Q: What are the starting sequences?

A: The target is a UBP-type domain-containing protein from Galactobacter valiniphilus: MSDDLSEFIDPSAVPSGTGCKECSAEGGWWFHLRRCTKCGHIGCCDSSPSQHARRHWEETGHRVLTSFEPGEEWYFDWQTGDGFDAGPRLADPQHHPLDQPAPGPASRVPANWQDLLHG

The binder is a nanobody, numbered sequentially along its chain: QVQLQESGGGLVQAGDSLRLSCAASGRTISTYAVGWFRQAPGKEREFVAGIGRSGRFTHYADFVKGRFTISRDNVKNTVYLQMNSLKPEDTAVYYCAAKEYVEPGDWEYNWDYWGQGTQVTVSS

Q: Where does it sit?

A: Its CDR2 lies by target D82 and G83, while CDR3 spans the target's R34, S47, R54 and aromatic residues including F31, W74 and F76. Every structure and binding effect here comes from computation, not experiment.

Q: What does R to W at binder position 56 do?

A: It comes out behind the start in the prediction. In CDR2, R56 forms a salt bridge with target D82, whereas the neutral indole finds no lasting partner. Arginine seems better suited to this acidic spot.

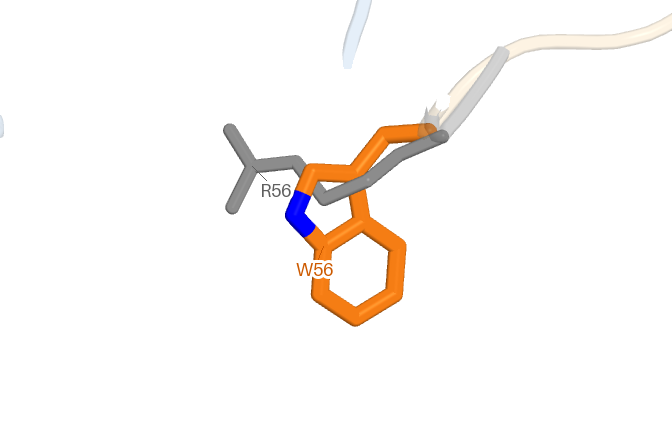
R to W at 56, overlaid on the new pose with no target residue near enough to draw; close-ups show old side chains gray, new ones orange and target residues blue. The close-ups each come from a single predicted structure, whose polar contacts are dashed; the text counts only contacts that most of the models share.

Q: How about G to K at position 52, R to K at 56, E to V at 103 and D to Y at 112?

A: The variant underperforms badly in silico and cannot be placed reliably. Valine cannot keep the salt bridge from E103, in CDR3, to target R34, but any of these mutations could contribute.

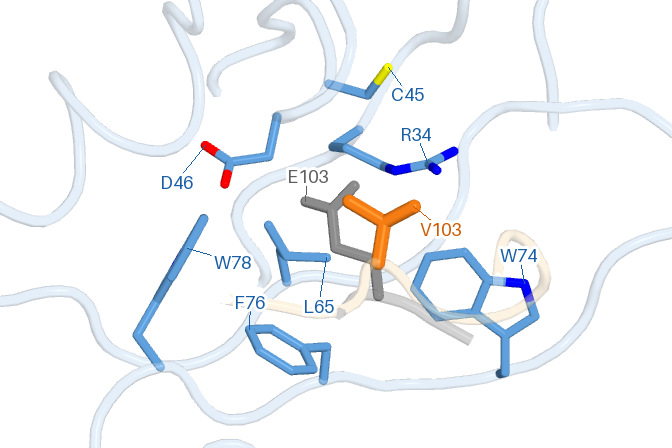
E to V at 103, overlaid on the earlier pose near target R34, D46 and F76.

Q: And Y to S at position 101?

A: The modelled interaction gets weaker. Y101 rests against target R54, W57, F76 and W78, while serine only grazes the surface. A small polar side chain probably covers this largely aromatic patch poorly.

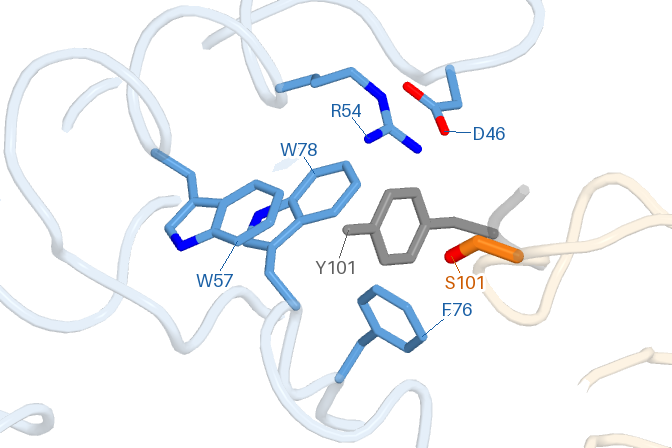
Y to S at 101, with target R54, W57, F76 and W78.

Q: What about R to Y at position 56 with F to I at 57?

A: The pair falls behind the start in the prediction. Y56 has no steady contact to replace the salt bridge, and I57 keeps target G83 but loses D82. Their separate costs are unknown.

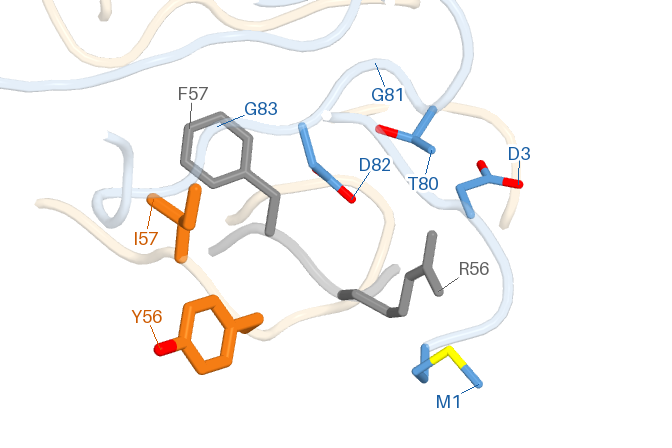
R to Y at 56 and F to I at 57, near target D82 and G83.

Q: What follows from P to I at position 104 and N to Y at 110?

A: Predicted binding weakens. I104 keeps target F76 but trades W74 and G83 for D82. Y110 lies against target H118 and G119, without asparagine's hydrogen bond to S47. Either CDR3 change could be responsible.

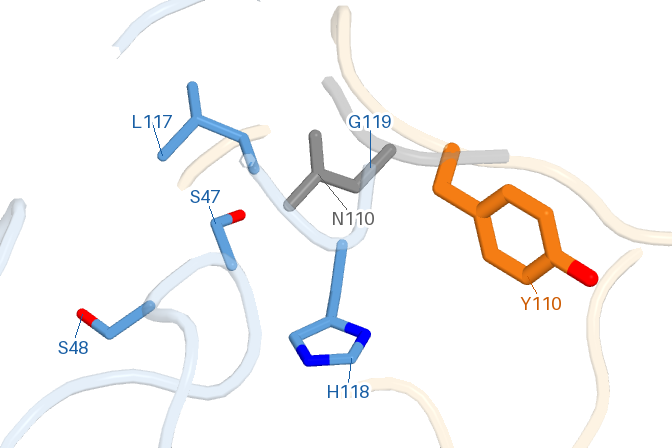
N to Y at 110, with target S47, L117, H118 and G119.

Q: How do E to R at position 103 and G to L at 105 fare?

A: They come out far behind in the prediction, with no dependable pose. Arginine puts a positive charge where glutamate pairs with target R34, and leucine adds bulk near target W74. Both are plausible causes.

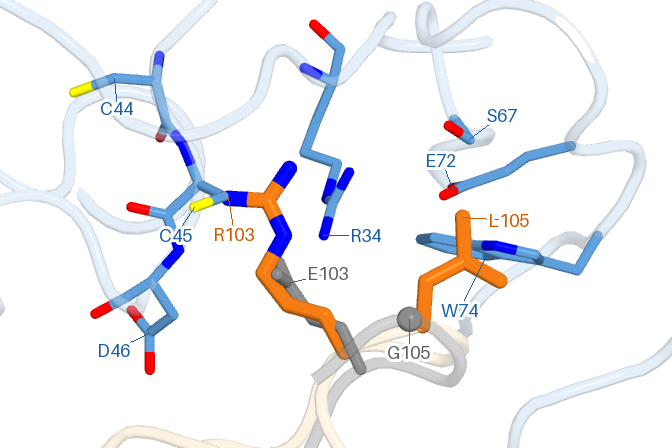
E to R at 103 and G to L at 105, overlaid on the earlier pose near target R34 and W74.

Q: What about S to T at position 54, Y to I at 101, V to L at 102 and Y to S at 109?

A: This outperforms the start in silico and becomes the best design so far. T54 keeps serine's hydrogen bond to target D82, adding a backbone bond and close packing. I101 retains only target F76, which L102 skims as valine did, and S109 lets go of target F31. Binder F57 gains target F84 and D85, while binder R56 and E100 lose their salt bridges. The tighter hold on D82 may help, but no mutation is tested alone.

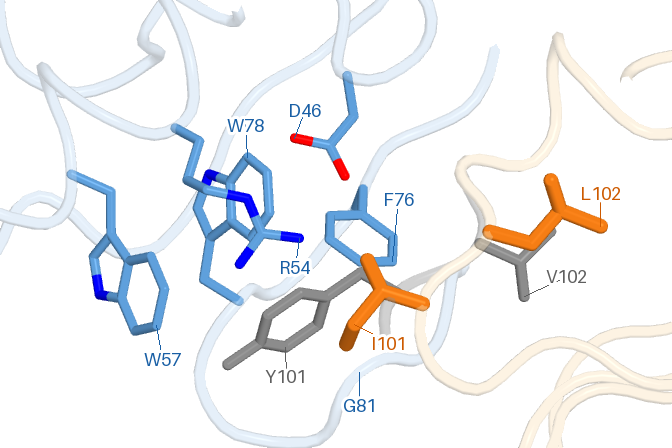
Y to I at 101 and V to L at 102, near target F76 and W78.

Q: On that design, what does K to N at position 99 do?

A: The modelled interaction gets stronger, so N99 is carried forward. Lysine only brushes the target's terminal H118 and G119, while the shorter amide nestles against G119 and hydrogen-bonds to its backbone. Binder R53 and G55 also gain backbone bonds to target D82, so the benefit may be partly indirect.

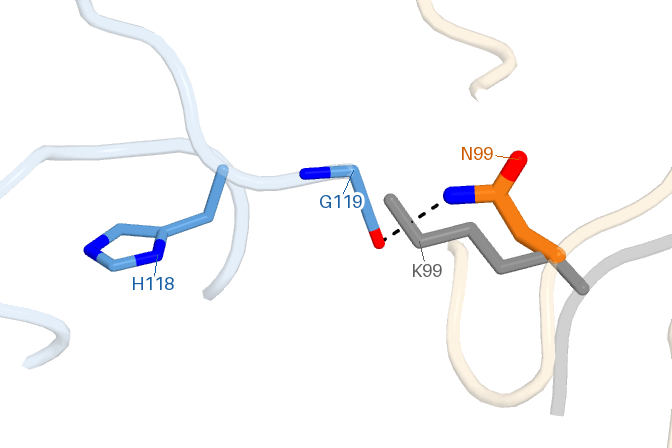
K to N at 99, with target H118 and G119.

Q: And G to S at position 52, F to T at 57, G to W at 105 and S to T at 109?

A: The prediction puts this far behind the best design so far, and its placement is uncertain. It removes the ring lying against target W74 and G83 through D85, and gives side chains to glycines near the target. The causes cannot be separated.

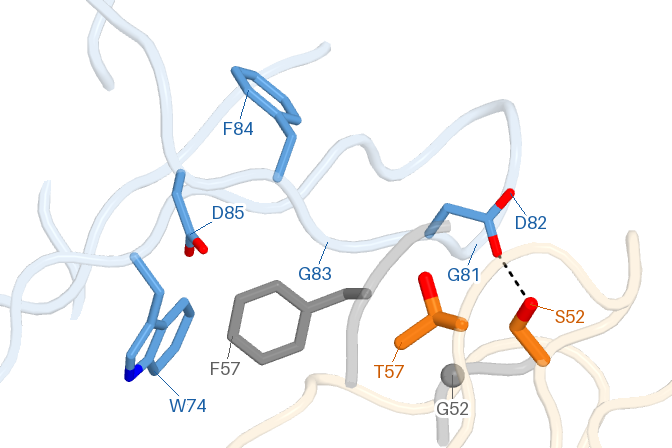
G to S at 52 and F to T at 57, near target W74 and D82 through D85.

Q: What happens with F to Y at position 57 and S to Y at 109?

A: The pair comes out ahead in the prediction, and both are kept. Y57 has the same partners as phenylalanine, while the restored Y109 meets target F31 and H32, where serine held nothing. That aromatic packing is a plausible source of the gain, though not isolated. Binder N99 loses its hydrogen bond.

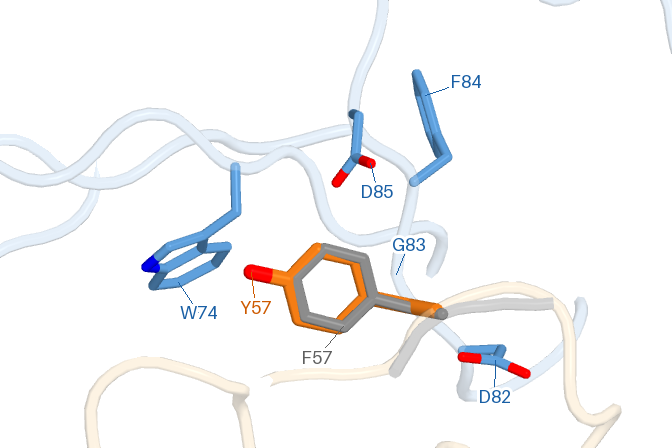
F to Y at 57, with target W74, G83, F84 and D85.

Q: What about G to W at position 52?

A: The modelled interaction gets much weaker. Glycine sits close to target D82; tryptophan makes only glancing contacts there, and binder G55 and R56 lose their backbone bonds to D82. The bulk probably displaces the loop.

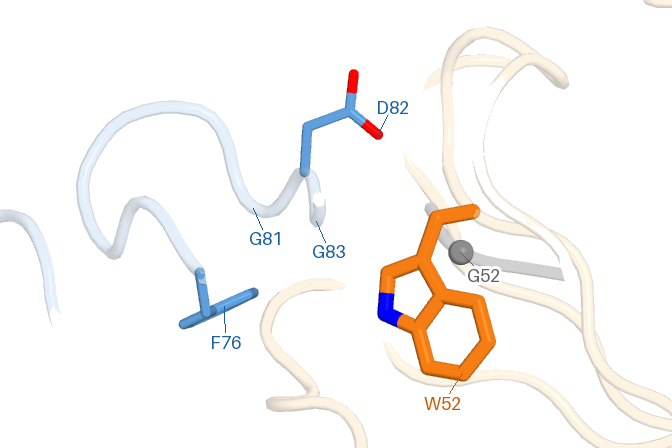
G to W at 52, with target F76, G81, D82 and G83.

Q: How about T to L at position 54, R to Q at 56, Y to F at 57 and P to R at 104?

A: Together they underperform heavily in silico. L54 lacks the hydroxyl that bonds to target D82, Q56 loses the backbone bond to it, and F57 keeps only target G83. R104 gains a salt bridge with target D85, which apparently cannot offset a loosened CDR2.

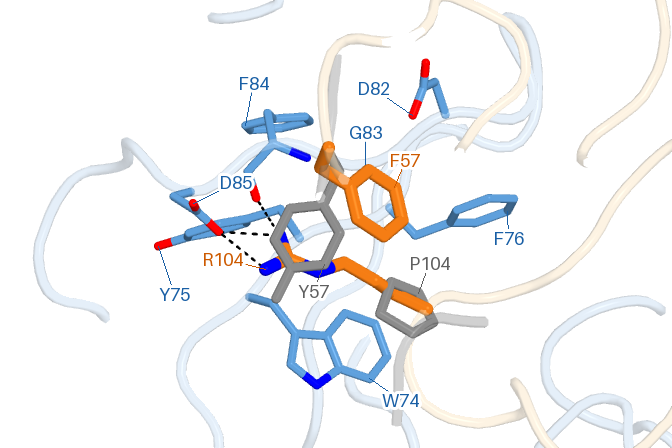
Y to F at 57 and P to R at 104, near target W74, G83, F84 and D85.

Q: And G to K at position 55, R to K at 56, E to M at 103 and G to R at 105?

A: Predicted binding drops sharply, and no trustworthy pose emerges. The set alters residues whose backbones bond to target D82 and removes the charge paired with target R34, so blame cannot be assigned.

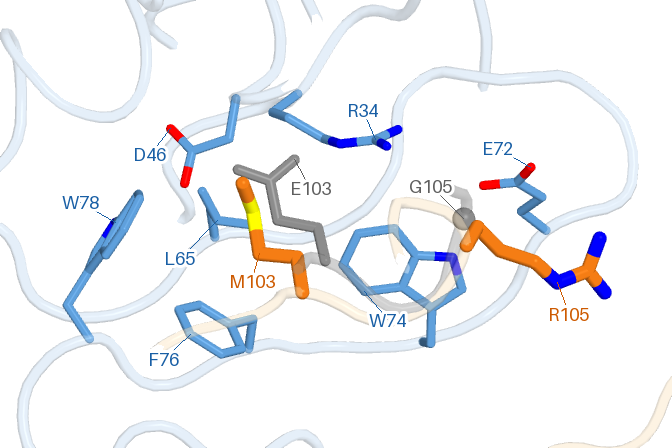
E to M at 103 and G to R at 105, near target R34, D46 and W74.

Q: What do E to R at position 103 and D to N at 112 give?

A: They land far behind in the prediction. E103 pairs with target R34 despite lying near the acidic D46. Arginine pairs with D46 instead, giving up that bridge and the packing against target W74 and F76. N112 loosens contact with target G119, and CDR2 loses some bonds to D82. R34 seems the more valuable partner, though position 112 may contribute.

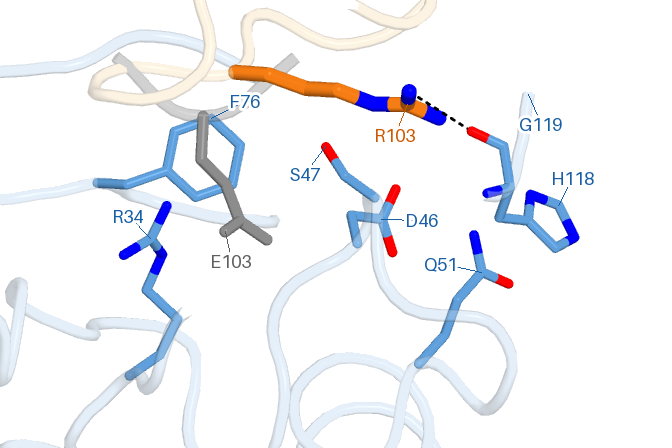
E to R at 103, with target R34, D46 and F76.

Q: What about G to Y at position 52 with R to S at 56?

A: The modelled interaction weakens greatly. Y52 does settle against target F76, G81 and D82, but S56 holds nothing and binder T54 loses its grip on D82. As with tryptophan, a ring at 52 may crowd the loop.

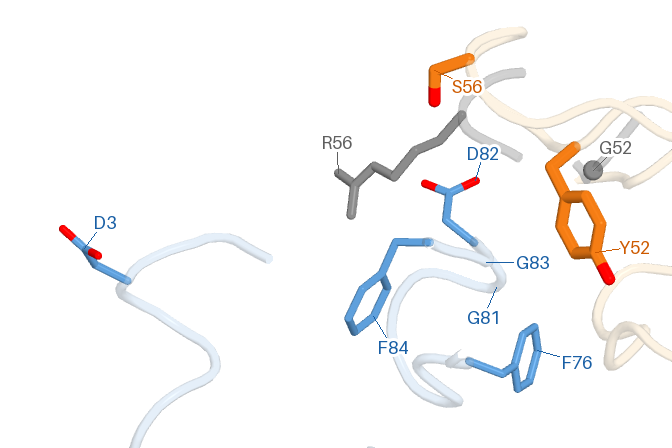
G to Y at 52 and R to S at 56, near target F76, G81 and D82.

Q: And R to F at position 53, G to L at 105, Y to W at 109 and D to E at 112?

A: This underperforms severely in silico, without a credible pose. R53, Y109 and D112 contact target G81, F31 and G119 respectively, and G105 lies near W74, but those contacts don't identify the cause.

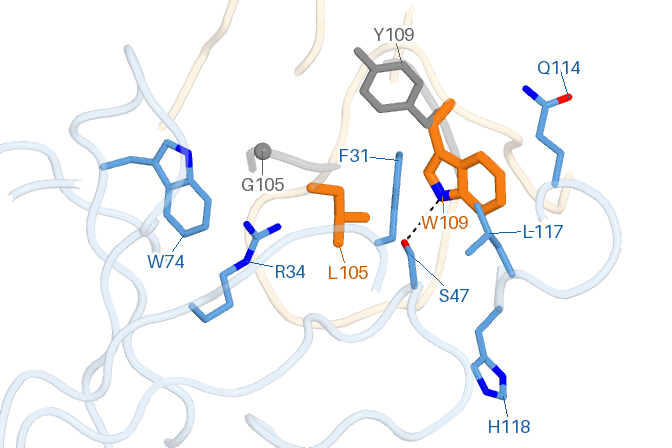
G to L at 105 and Y to W at 109, near target F31, R34 and W74.

Q: Which design is best overall?

A: The one carrying T54, Y57, N99, I101 and L102, which has a confidently modelled interface and is far ahead of the start in the prediction: QVQLQESGGGLVQAGDSLRLSCAASGRTISTYAVGWFRQAPGKEREFVAGIGRTGRYTHYADFVKGRFTISRDNVKNTVYLQMNSLKPEDTAVYYCAANEILEPGDWEYNWDYWGQGTQVTVSS

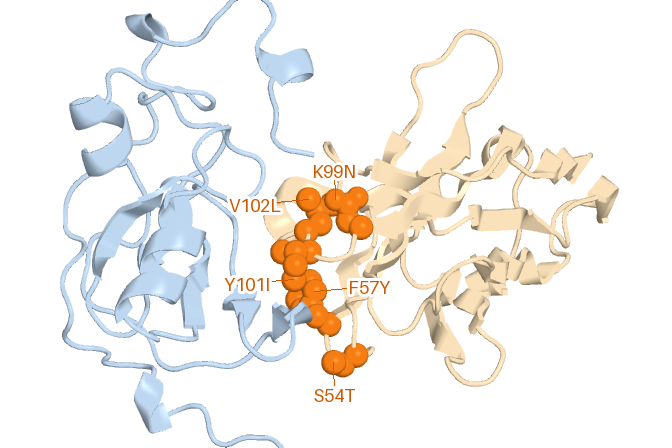
The final complex, target pale blue and binder pale orange, with side chains that differ from the start as orange spheres.

Q: What does this target want from a binder?

A: The predictions favor a CDR2 that wraps target D82 in hydrogen bonds, from the backbone of binder positions 53 to 56 and the hydroxyl of T54. They favor glycine at 52, an aromatic ring at 57 against target W74 and F84, and arginine at 56, even without its salt bridge.

In CDR3, the favored design sets acidic E103 and D106 against target R34, a hydrophobic residue at 101 against F76, and tyrosine at 109 against F31 and H32. Asparagine suits 110, bonding to target S47, and outperforms lysine at 99 in silico.

The predictions argue against bulk at binder position 52, tryptophan at 56 and serine at 101. Replacing E103 or enlarging G105 also looks risky, although those mutations only appear alongside others.